Redesigning a nanobody against a Vagococcus DUF771 protein

The target is a DUF771 domain-containing protein from Vagococcus.

Target sequence: MDLQKQFENLINESVDKRVADIEAKIVKPWVLMRDISGNLEKEARWITKHFCTTHFINLGLVKKIGGEWHFLNPEFLNYIHDVWWKEQK

Starting nanobody, numbered sequentially like the target: QVQLVESGGGSVQAGGSLRLSCAASGNTDRILIMGWFRQGPGKEREGVASIRRYAGSTYYTDSVKGRFTISQDNAKNTIYLQMNSLKPEDTAMYFCAGLPRVSDSPLSPEIYDYWGRGTQVTVSS

Backbone model:
């Protein structure tokens, strides 16, 4: 008699799918310099000079916590792509 | 120098639908959050829905969840509010607002810098 076991397996499979969907939607709200440096293919000093400025801090895209720069995810990179790059010569 | 212009308001029977639009013009790229707010007669202005422009995340007040949908078309610098299953309690002046920074309180009207003039929504029994 495996009907109860089959039903439990179907429930567990549904739960596993819901957990996977939730995990896929969990995005780190802040990322660190190494993530930005790798994504932009720029060294940390370049990123600090251009983006760790009062302007970006006031927008809320960048903040310094515990001595480390934190970058709002995904807005920081999307803003750079959609806005900042278009303003550069 | 941001201008926000709402449209799409009107009168509708309970259970009906309306779609509001808010066209933004001027120096809009630095607006990071846009939202819809409403104010009924004799009431305080309250947040309805907001969207993080460069993330796509949306926020709703509890009374409209499942009935209202905020969306954006960044090519047109426009946000929308699809309002379904309207109730008389939804009767209010609806305002579009813009915030040139991110915030943990995206439905709080007091933090928004830019405001439209509003569009009236009236839902009759």
């Amino acid at each position: 008699m495996d009907l109860q076991k089959q039903f439990e397996n179907l429930i567990n499979e549904s739960v596993d799918k819901r957990v996977a969907d939730i995990e896929a939607k969990i995005v780190k709200p802040w990322v660190l310099m190494r993530d930005i440096s790798g994504n932009l293919e720029k060294e940390a000093r370049w990123i600090t000079k251009h983006f760790c400025t009062t302007h970006f801090i006031n927008l809320g895209l960048v903040k310094k916590i515990g001595g480390e720069w934190h970058f709002l995810n995904p807005e920081f990179l999307n803003y750079i792509h959609d806005v900042w790059w278009k303003e550069q010569k | 120098q941001v201008q926000l212009v709402e449209s799409g308001g009107g009168s509708v029977q309970a259970g009906g639908s309306l779609r509001l639009s808010c066209a933004a013009s001027g120096n809009t790229d630095r607006i990071l959050i846009m939202g819809w707010f409403r104010q009924g007669p004799g009431k305080e202005r309250e947040g309805v829905a907001s969207i993080r422009r460069y993330a796509g995340s949306t926020y709703y007040t509890d009374s409209v969840k499942g009935r209202f949908t905020i969306s954006q078309d960044n090519a047109k610098n426009t946000i929308y509010l699809q309002m379904n299953s309207l109730k008389p309690e939804d009767t209010a002046m609806y305002f579009c607002a813009g915030l040139p920074r991110v915030s943990d309180s995206p439905l709080s009207p007091e933090i928004y810098d830019y405001w439209g003039r509003g569009t009236q929504v009236t839902v009759s029994s």

Every structure and change in binding here is predicted, not measured.

The first variant combines L32F in CDR1 with V102I in CDR3, and predicted binding goes up. Phe32 keeps the leucine's contacts with target Leu59, Leu61 and Tyr79. Ile102 retains the main-chain hydrogen bond to target Leu59 and the contacts with Gly60 and Leu72, and now also reaches Glu75, while binder Arg30 leaves target His55. Extra nonpolar bulk may fill this surface better, though neither substitution can take the credit alone. This becomes the baseline.

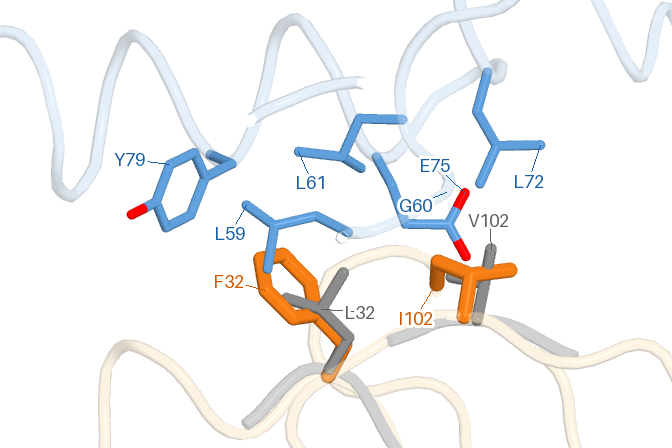
V102I and L32F near target Leu59, Leu72 and Tyr79, with old side chains gray, new ones orange and target residues blue. Throughout, dashed lines are the polar contacts of just the one model drawn; only those that persist from model to model count as bonds in the text.

For R30L with F32Y, the computed verdict is strongly unfavorable. The binder no longer has a reliable placement. In the baseline, Arg30 hydrogen-bonds to target Tyr79 and pairs with Glu87, and leucine can do neither. Tyr32 also brings a hydroxyl to a largely hydrophobic patch.

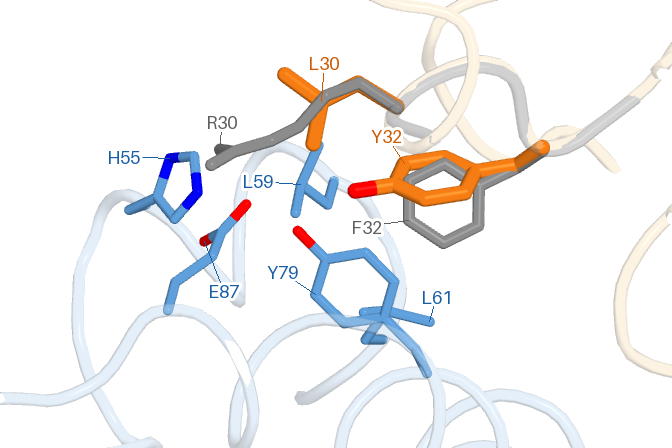
F32Y and R30L, overlaid on the baseline pose, with target Leu59, Tyr79 and Glu87.

With R52L and I102V installed, the nanobody is expected to be a far inferior binder. No dependable pose emerges. Valine served at 102 in the starting design, so suspicion falls mainly on CDR2, where leucine cannot replace Arg52's salt bridge to target Glu75.

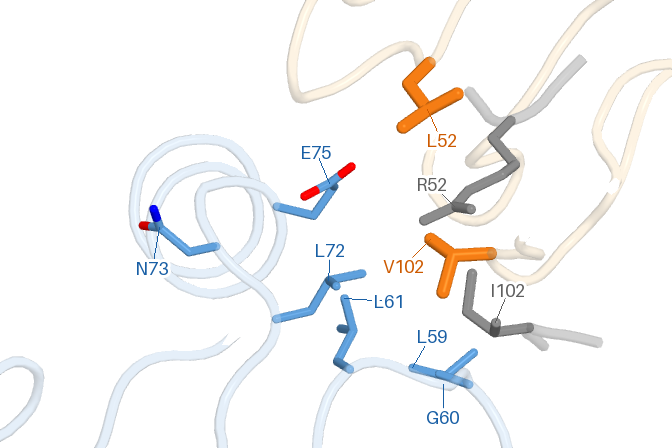
I102V and R52L with target Leu59, Leu72 and Glu75.

Together, F32Y and I102F push predicted binding sharply downward. The docking becomes uncertain. A rigid ring may not fit where Ile102 lies against target Gly60 and Leu72, but the hydroxyl on binder Tyr32 could equally be responsible.

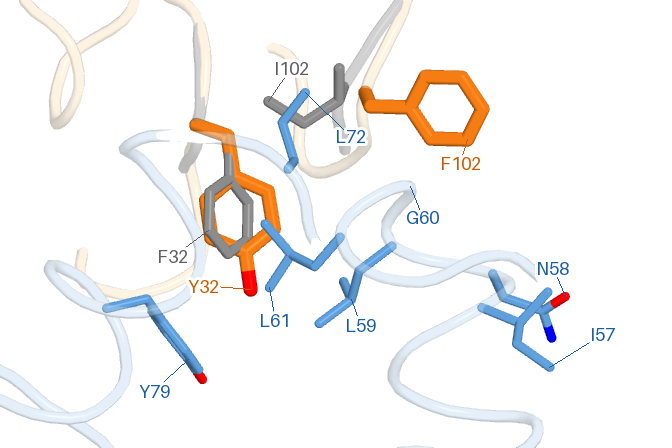
I102F and F32Y, overlaid on the baseline pose, with target Gly60, Leu72 and Tyr79.

The prediction for R52D with Y54S is severely impaired binding. There is no credible complex to inspect, but Asp52 would face target Glu75 with a like charge, and serine is too small to cover the helical surface that binder Tyr54 spans, including target Tyr79 and Val83.

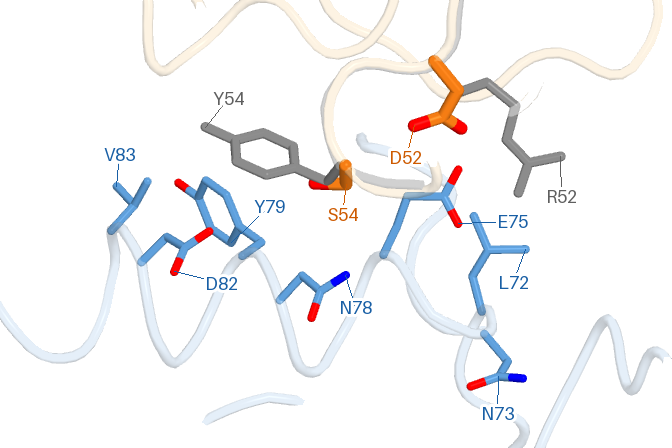
Y54S and R52D, overlaid on the baseline pose, with target Glu75, Tyr79 and Val83.

With F32R and I102N, modelled binding falls steeply. The binder finds no settled position. Both substitutions put polar groups against the target's leucines, where they would probably shed water without gaining a partner.

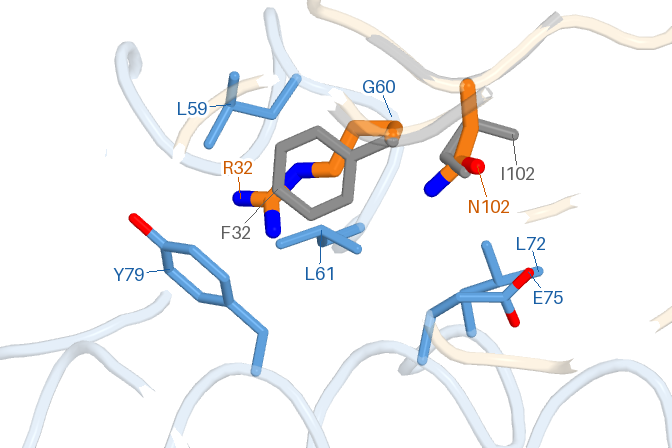
I102N and F32R, overlaid on the baseline pose, with target Leu59, Leu61 and Leu72.

On F32Y with R101G, the predicted verdict is heavily unfavorable. The pose is again unresolved. Glycine removes the side chain that rests against target Leu59 and may loosen CDR3. Every variant carrying Tyr32 has fared badly, though always with a second substitution.

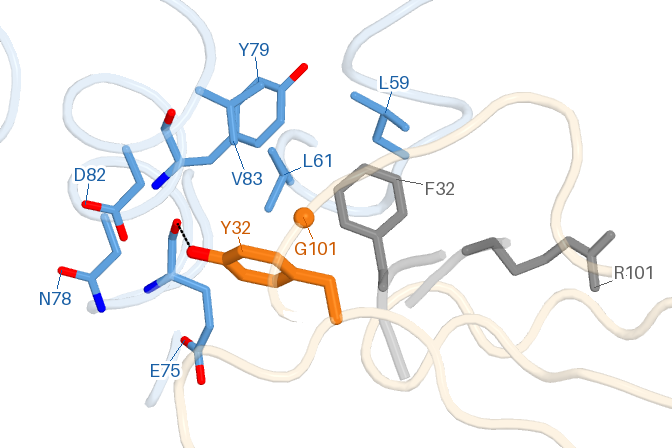
F32Y and R101G with target Leu59, Leu61 and Tyr79.

Carrying Y54S and I102G, the nanobody should bind far less well, according to the prediction. It cannot be placed with any certainty. The pair strips nonpolar surface from two loops, and Gly102 may be too flexible to hold the main-chain hydrogen bond to target Leu59.

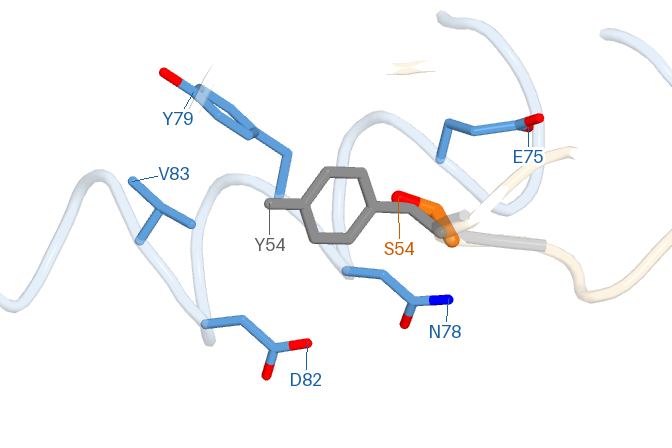
Y54S, overlaid on the baseline pose, with target Glu75, Asn78, Tyr79 and Val83.

F32L with A55K leaves computed binding essentially where it was. Leu32 only grazes target Leu59, Leu61 and Tyr79, and Lys55 keeps the alanine's contact with target Pro74 but loses Glu75, despite their opposite charges. Binder Asp29 trades target Val83 for a salt bridge to Lys86, and binder Arg30 picks up Val83. Binder Tyr54 leaves target Tyr79 and swaps its hydrogen bond from Asn78 to Asp82. Gains and losses seem to cancel, and the baseline stands.

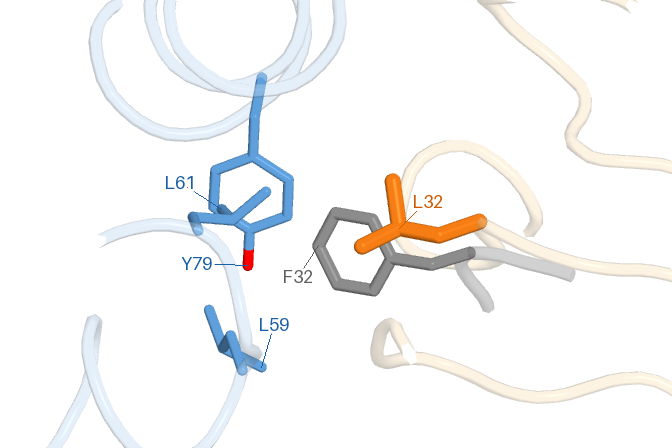
F32L with target Leu59, Leu61 and Tyr79.

For D29S with R30Q, the prediction is improved binding. Ser29 touches target Val83 as the aspartate did, and Gln30 keeps the hydrogen bond to target Tyr79 while giving up the salt bridge to Glu87. The contacts do not explain the gain, although removing a negative charge near an acidic target helix might help. Both substitutions enter the baseline.

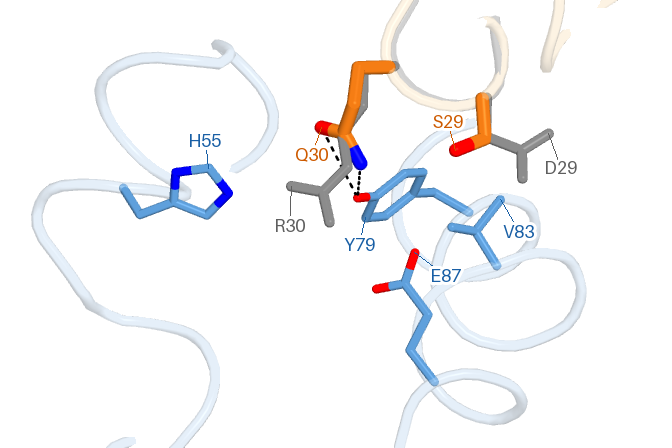
R30Q and D29S with target Tyr79, Val83 and Glu87.

When Y54W and R101Y are introduced, predicted binding goes down. Trp54 preserves the tyrosine's interactions and adds contact with target Asn78, and Tyr101 still leans on target Leu59. However, binder Gln30 loses its hydrogen bond to target Tyr79, so the new rings may disturb the fit nearby.

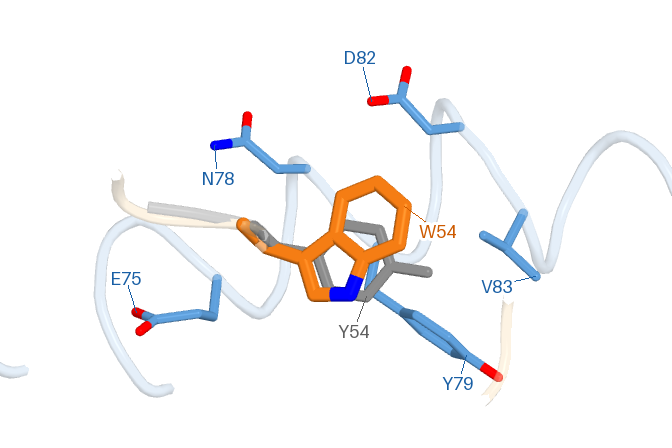
Y54W with target Glu75, Asn78, Tyr79 and Val83.

Taking R52Y, Y54D and I102L together, the computed verdict is deeply unfavorable. No trustworthy pose remains. CDR2 loses its positive partner for target Glu75 and gains a carboxylate near Glu75 and Asp82, a plausible source of repulsion. Any effect of binder Leu102 is masked.

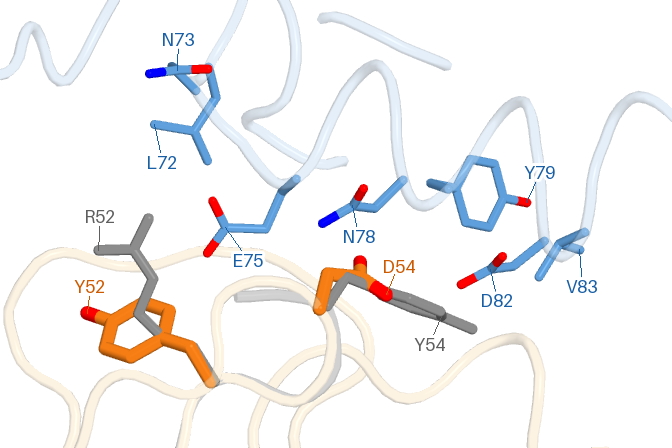
Y54D and R52Y, overlaid on the baseline pose, with target Glu75, Asn78 and Asp82.

S29V with Q30I is expected to make a much poorer binder. Its placement is unreliable. Ile30 cannot hydrogen-bond to target Tyr79 as glutamine and arginine do, and adjacent beta-branched residues may also reshape CDR1.

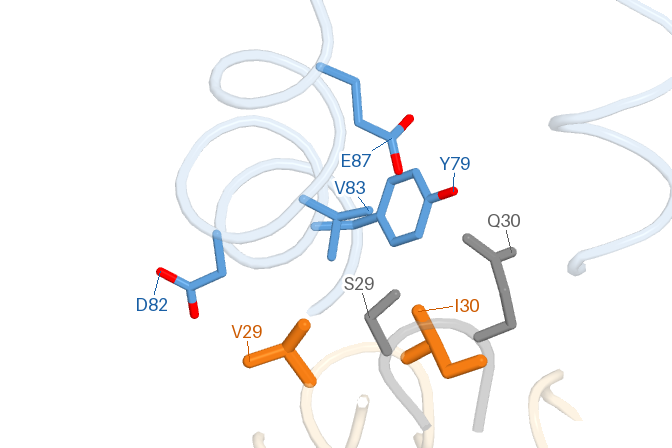
S29V and Q30I with target Tyr79, Val83 and Glu87.

The combination of Q30R, F32L and R53G pushes predicted binding upward. Arg30 keeps the hydrogen bond to target Tyr79, recovers the Glu87 salt bridge and touches Val83, which binder Ser29 vacates. Leu32 contacts only target Tyr79. Binder Tyr54 comes off that tyrosine and lies against target Asn78, hydrogen-bonding to Asp82 instead of Asn78. Neither arginine nor glycine at 53 makes a lasting contact, so any benefit there is probably indirect, perhaps through CDR2 conformation. All three pass into the baseline, their contributions unresolved.

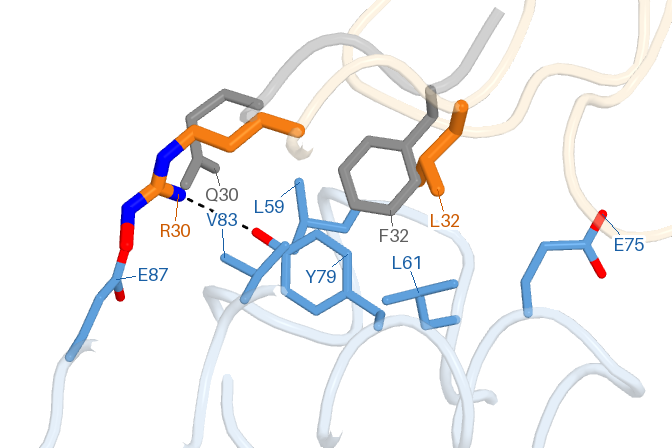
F32L and Q30R with target Tyr79, Val83 and Glu87.

The calculation for L32F with I102L gives greatly impaired binding. Phe32 adds contacts with target Leu61 and Glu75, but binder Arg30 loses its hydrogen bond to target Tyr79. Leu102 keeps the main-chain bond to target Leu59 and the Leu72 contact while losing Gly60 and Glu75, suggesting that the position of the side-chain branch matters.

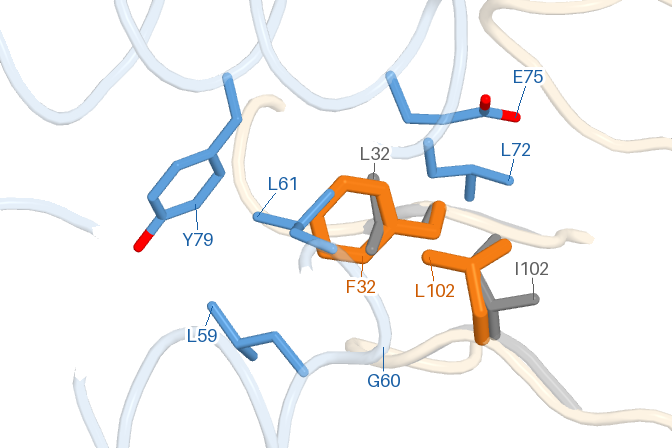
I102L and L32F, with the baseline overlaid on the new pose, near target Gly60, Leu72 and Tyr79.

With L32F and I102V, modelled binding drops a long way. Phe32 again reaches target Leu61 and Glu75, Val102 loses target Gly60, and binder Arg52 gains a hydrogen bond to the main chain of target Asn73. These changes hardly explain so large a fall. Phe32 was part of an earlier gain, so it may suit only some surroundings, or the loss of Ile102 may be what counts.

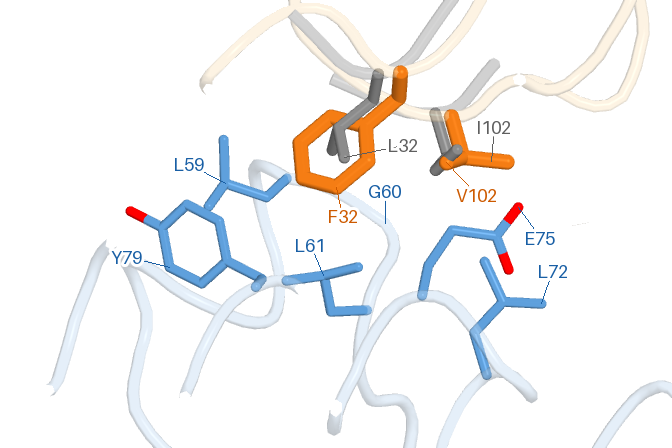
I102V and L32F with target Gly60, Leu61, Leu72 and Tyr79.

For R30L with L32T, the predicted verdict is very unfavorable. The complex is left ill-defined. Leu30 forfeits the polar links to target Tyr79 and Glu87, while threonine offers less hydrophobic surface to that same tyrosine.

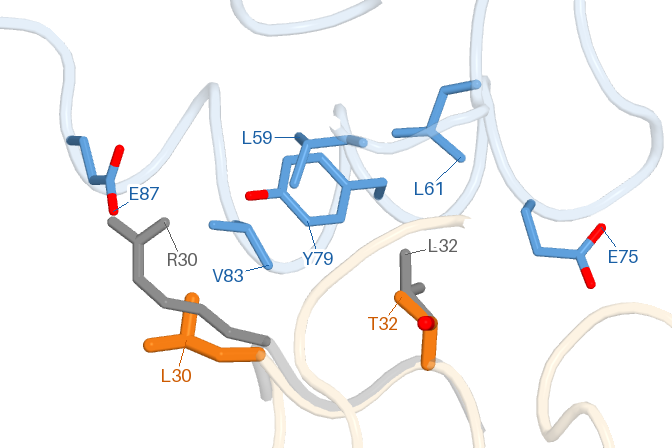
L32T and R30L, overlaid on the baseline pose, with target Tyr79, Val83 and Glu87.

With R52K and I102G in place, the nanobody is predicted to be a far weaker binder. It has no convincing pose. Lysine keeps the charge but may not reproduce arginine's fit against target Leu72 and Glu75. Gly102 removes an entire contacting side chain, however, so lysine gets no fair test.

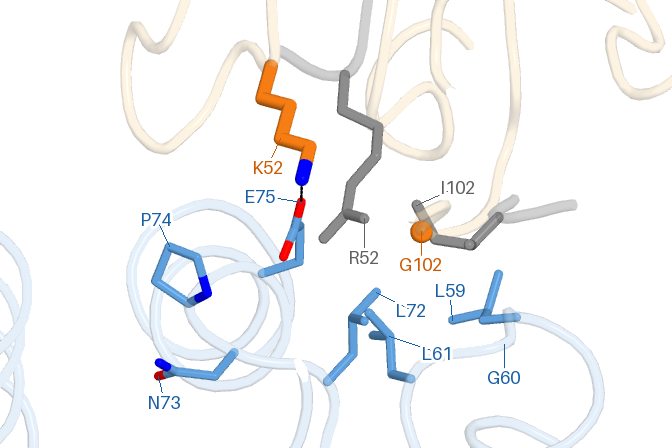
I102G and R52K with target Gly60, Leu72 and Glu75.

The best design overall is the baseline formed by Q30R, F32L and R53G. Since positions 30 and 32 have reverted, it differs from the start only by D29S, R53G and V102I. It has a confidently modelled interface and is predicted to bind far better than the starting nanobody.

Final sequence: QVQLVESGGGSVQAGGSLRLSCAASGNTSRILIMGWFRQGPGKEREGVASIRGYAGSTYYTDSVKGRFTISQDNAKNTIYLQMNSLKPEDTAMYFCAGLPRISDSPLSPEIYDYWGRGTQVTVSS

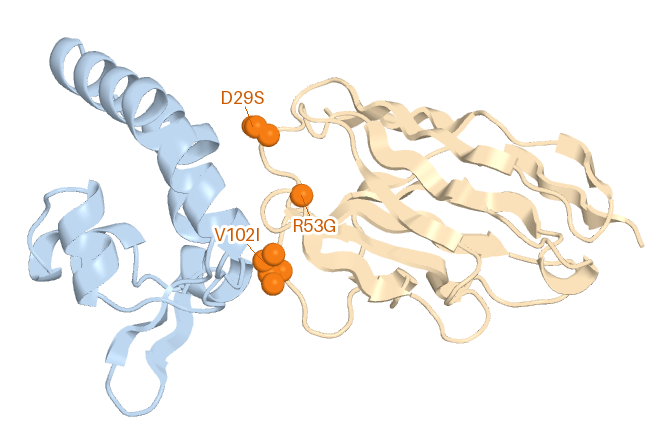
The final complex, target pale blue and binder pale orange, with side chains that differ from the start as orange spheres.

The predictions favor a binder that combines nonpolar contact around the target's leucines with polar partners for its acidic helix, though each preference is inferred from combined substitutions. In CDR3, isoleucine is preferred at 102, with its main chain bonded to target Leu59 and its side chain against Gly60, Leu72 and Glu75. Binder Arg101 also rests on target Leu59. In CDR2, Arg52 pairs with target Glu75, Tyr54 lies along Glu75 and Asn78 and hydrogen-bonds to Asp82, and Ala55 meets Pro74. In CDR1, position 30 wants a long polar side chain, arginine or glutamine, for target Tyr79, and position 32 a hydrophobic one, leucine in the final setting. Ser29 and Gly53 accompany the predicted gains without steady contacts in the final complex.

The predictions argue against aliphatic residues at binder position 30, polar or charged groups at 32, replacing Arg52, small or acidic residues at 54, and moving away from isoleucine at 102. Added aromatic bulk is no guarantee of better predicted binding, even when it touches more of the target.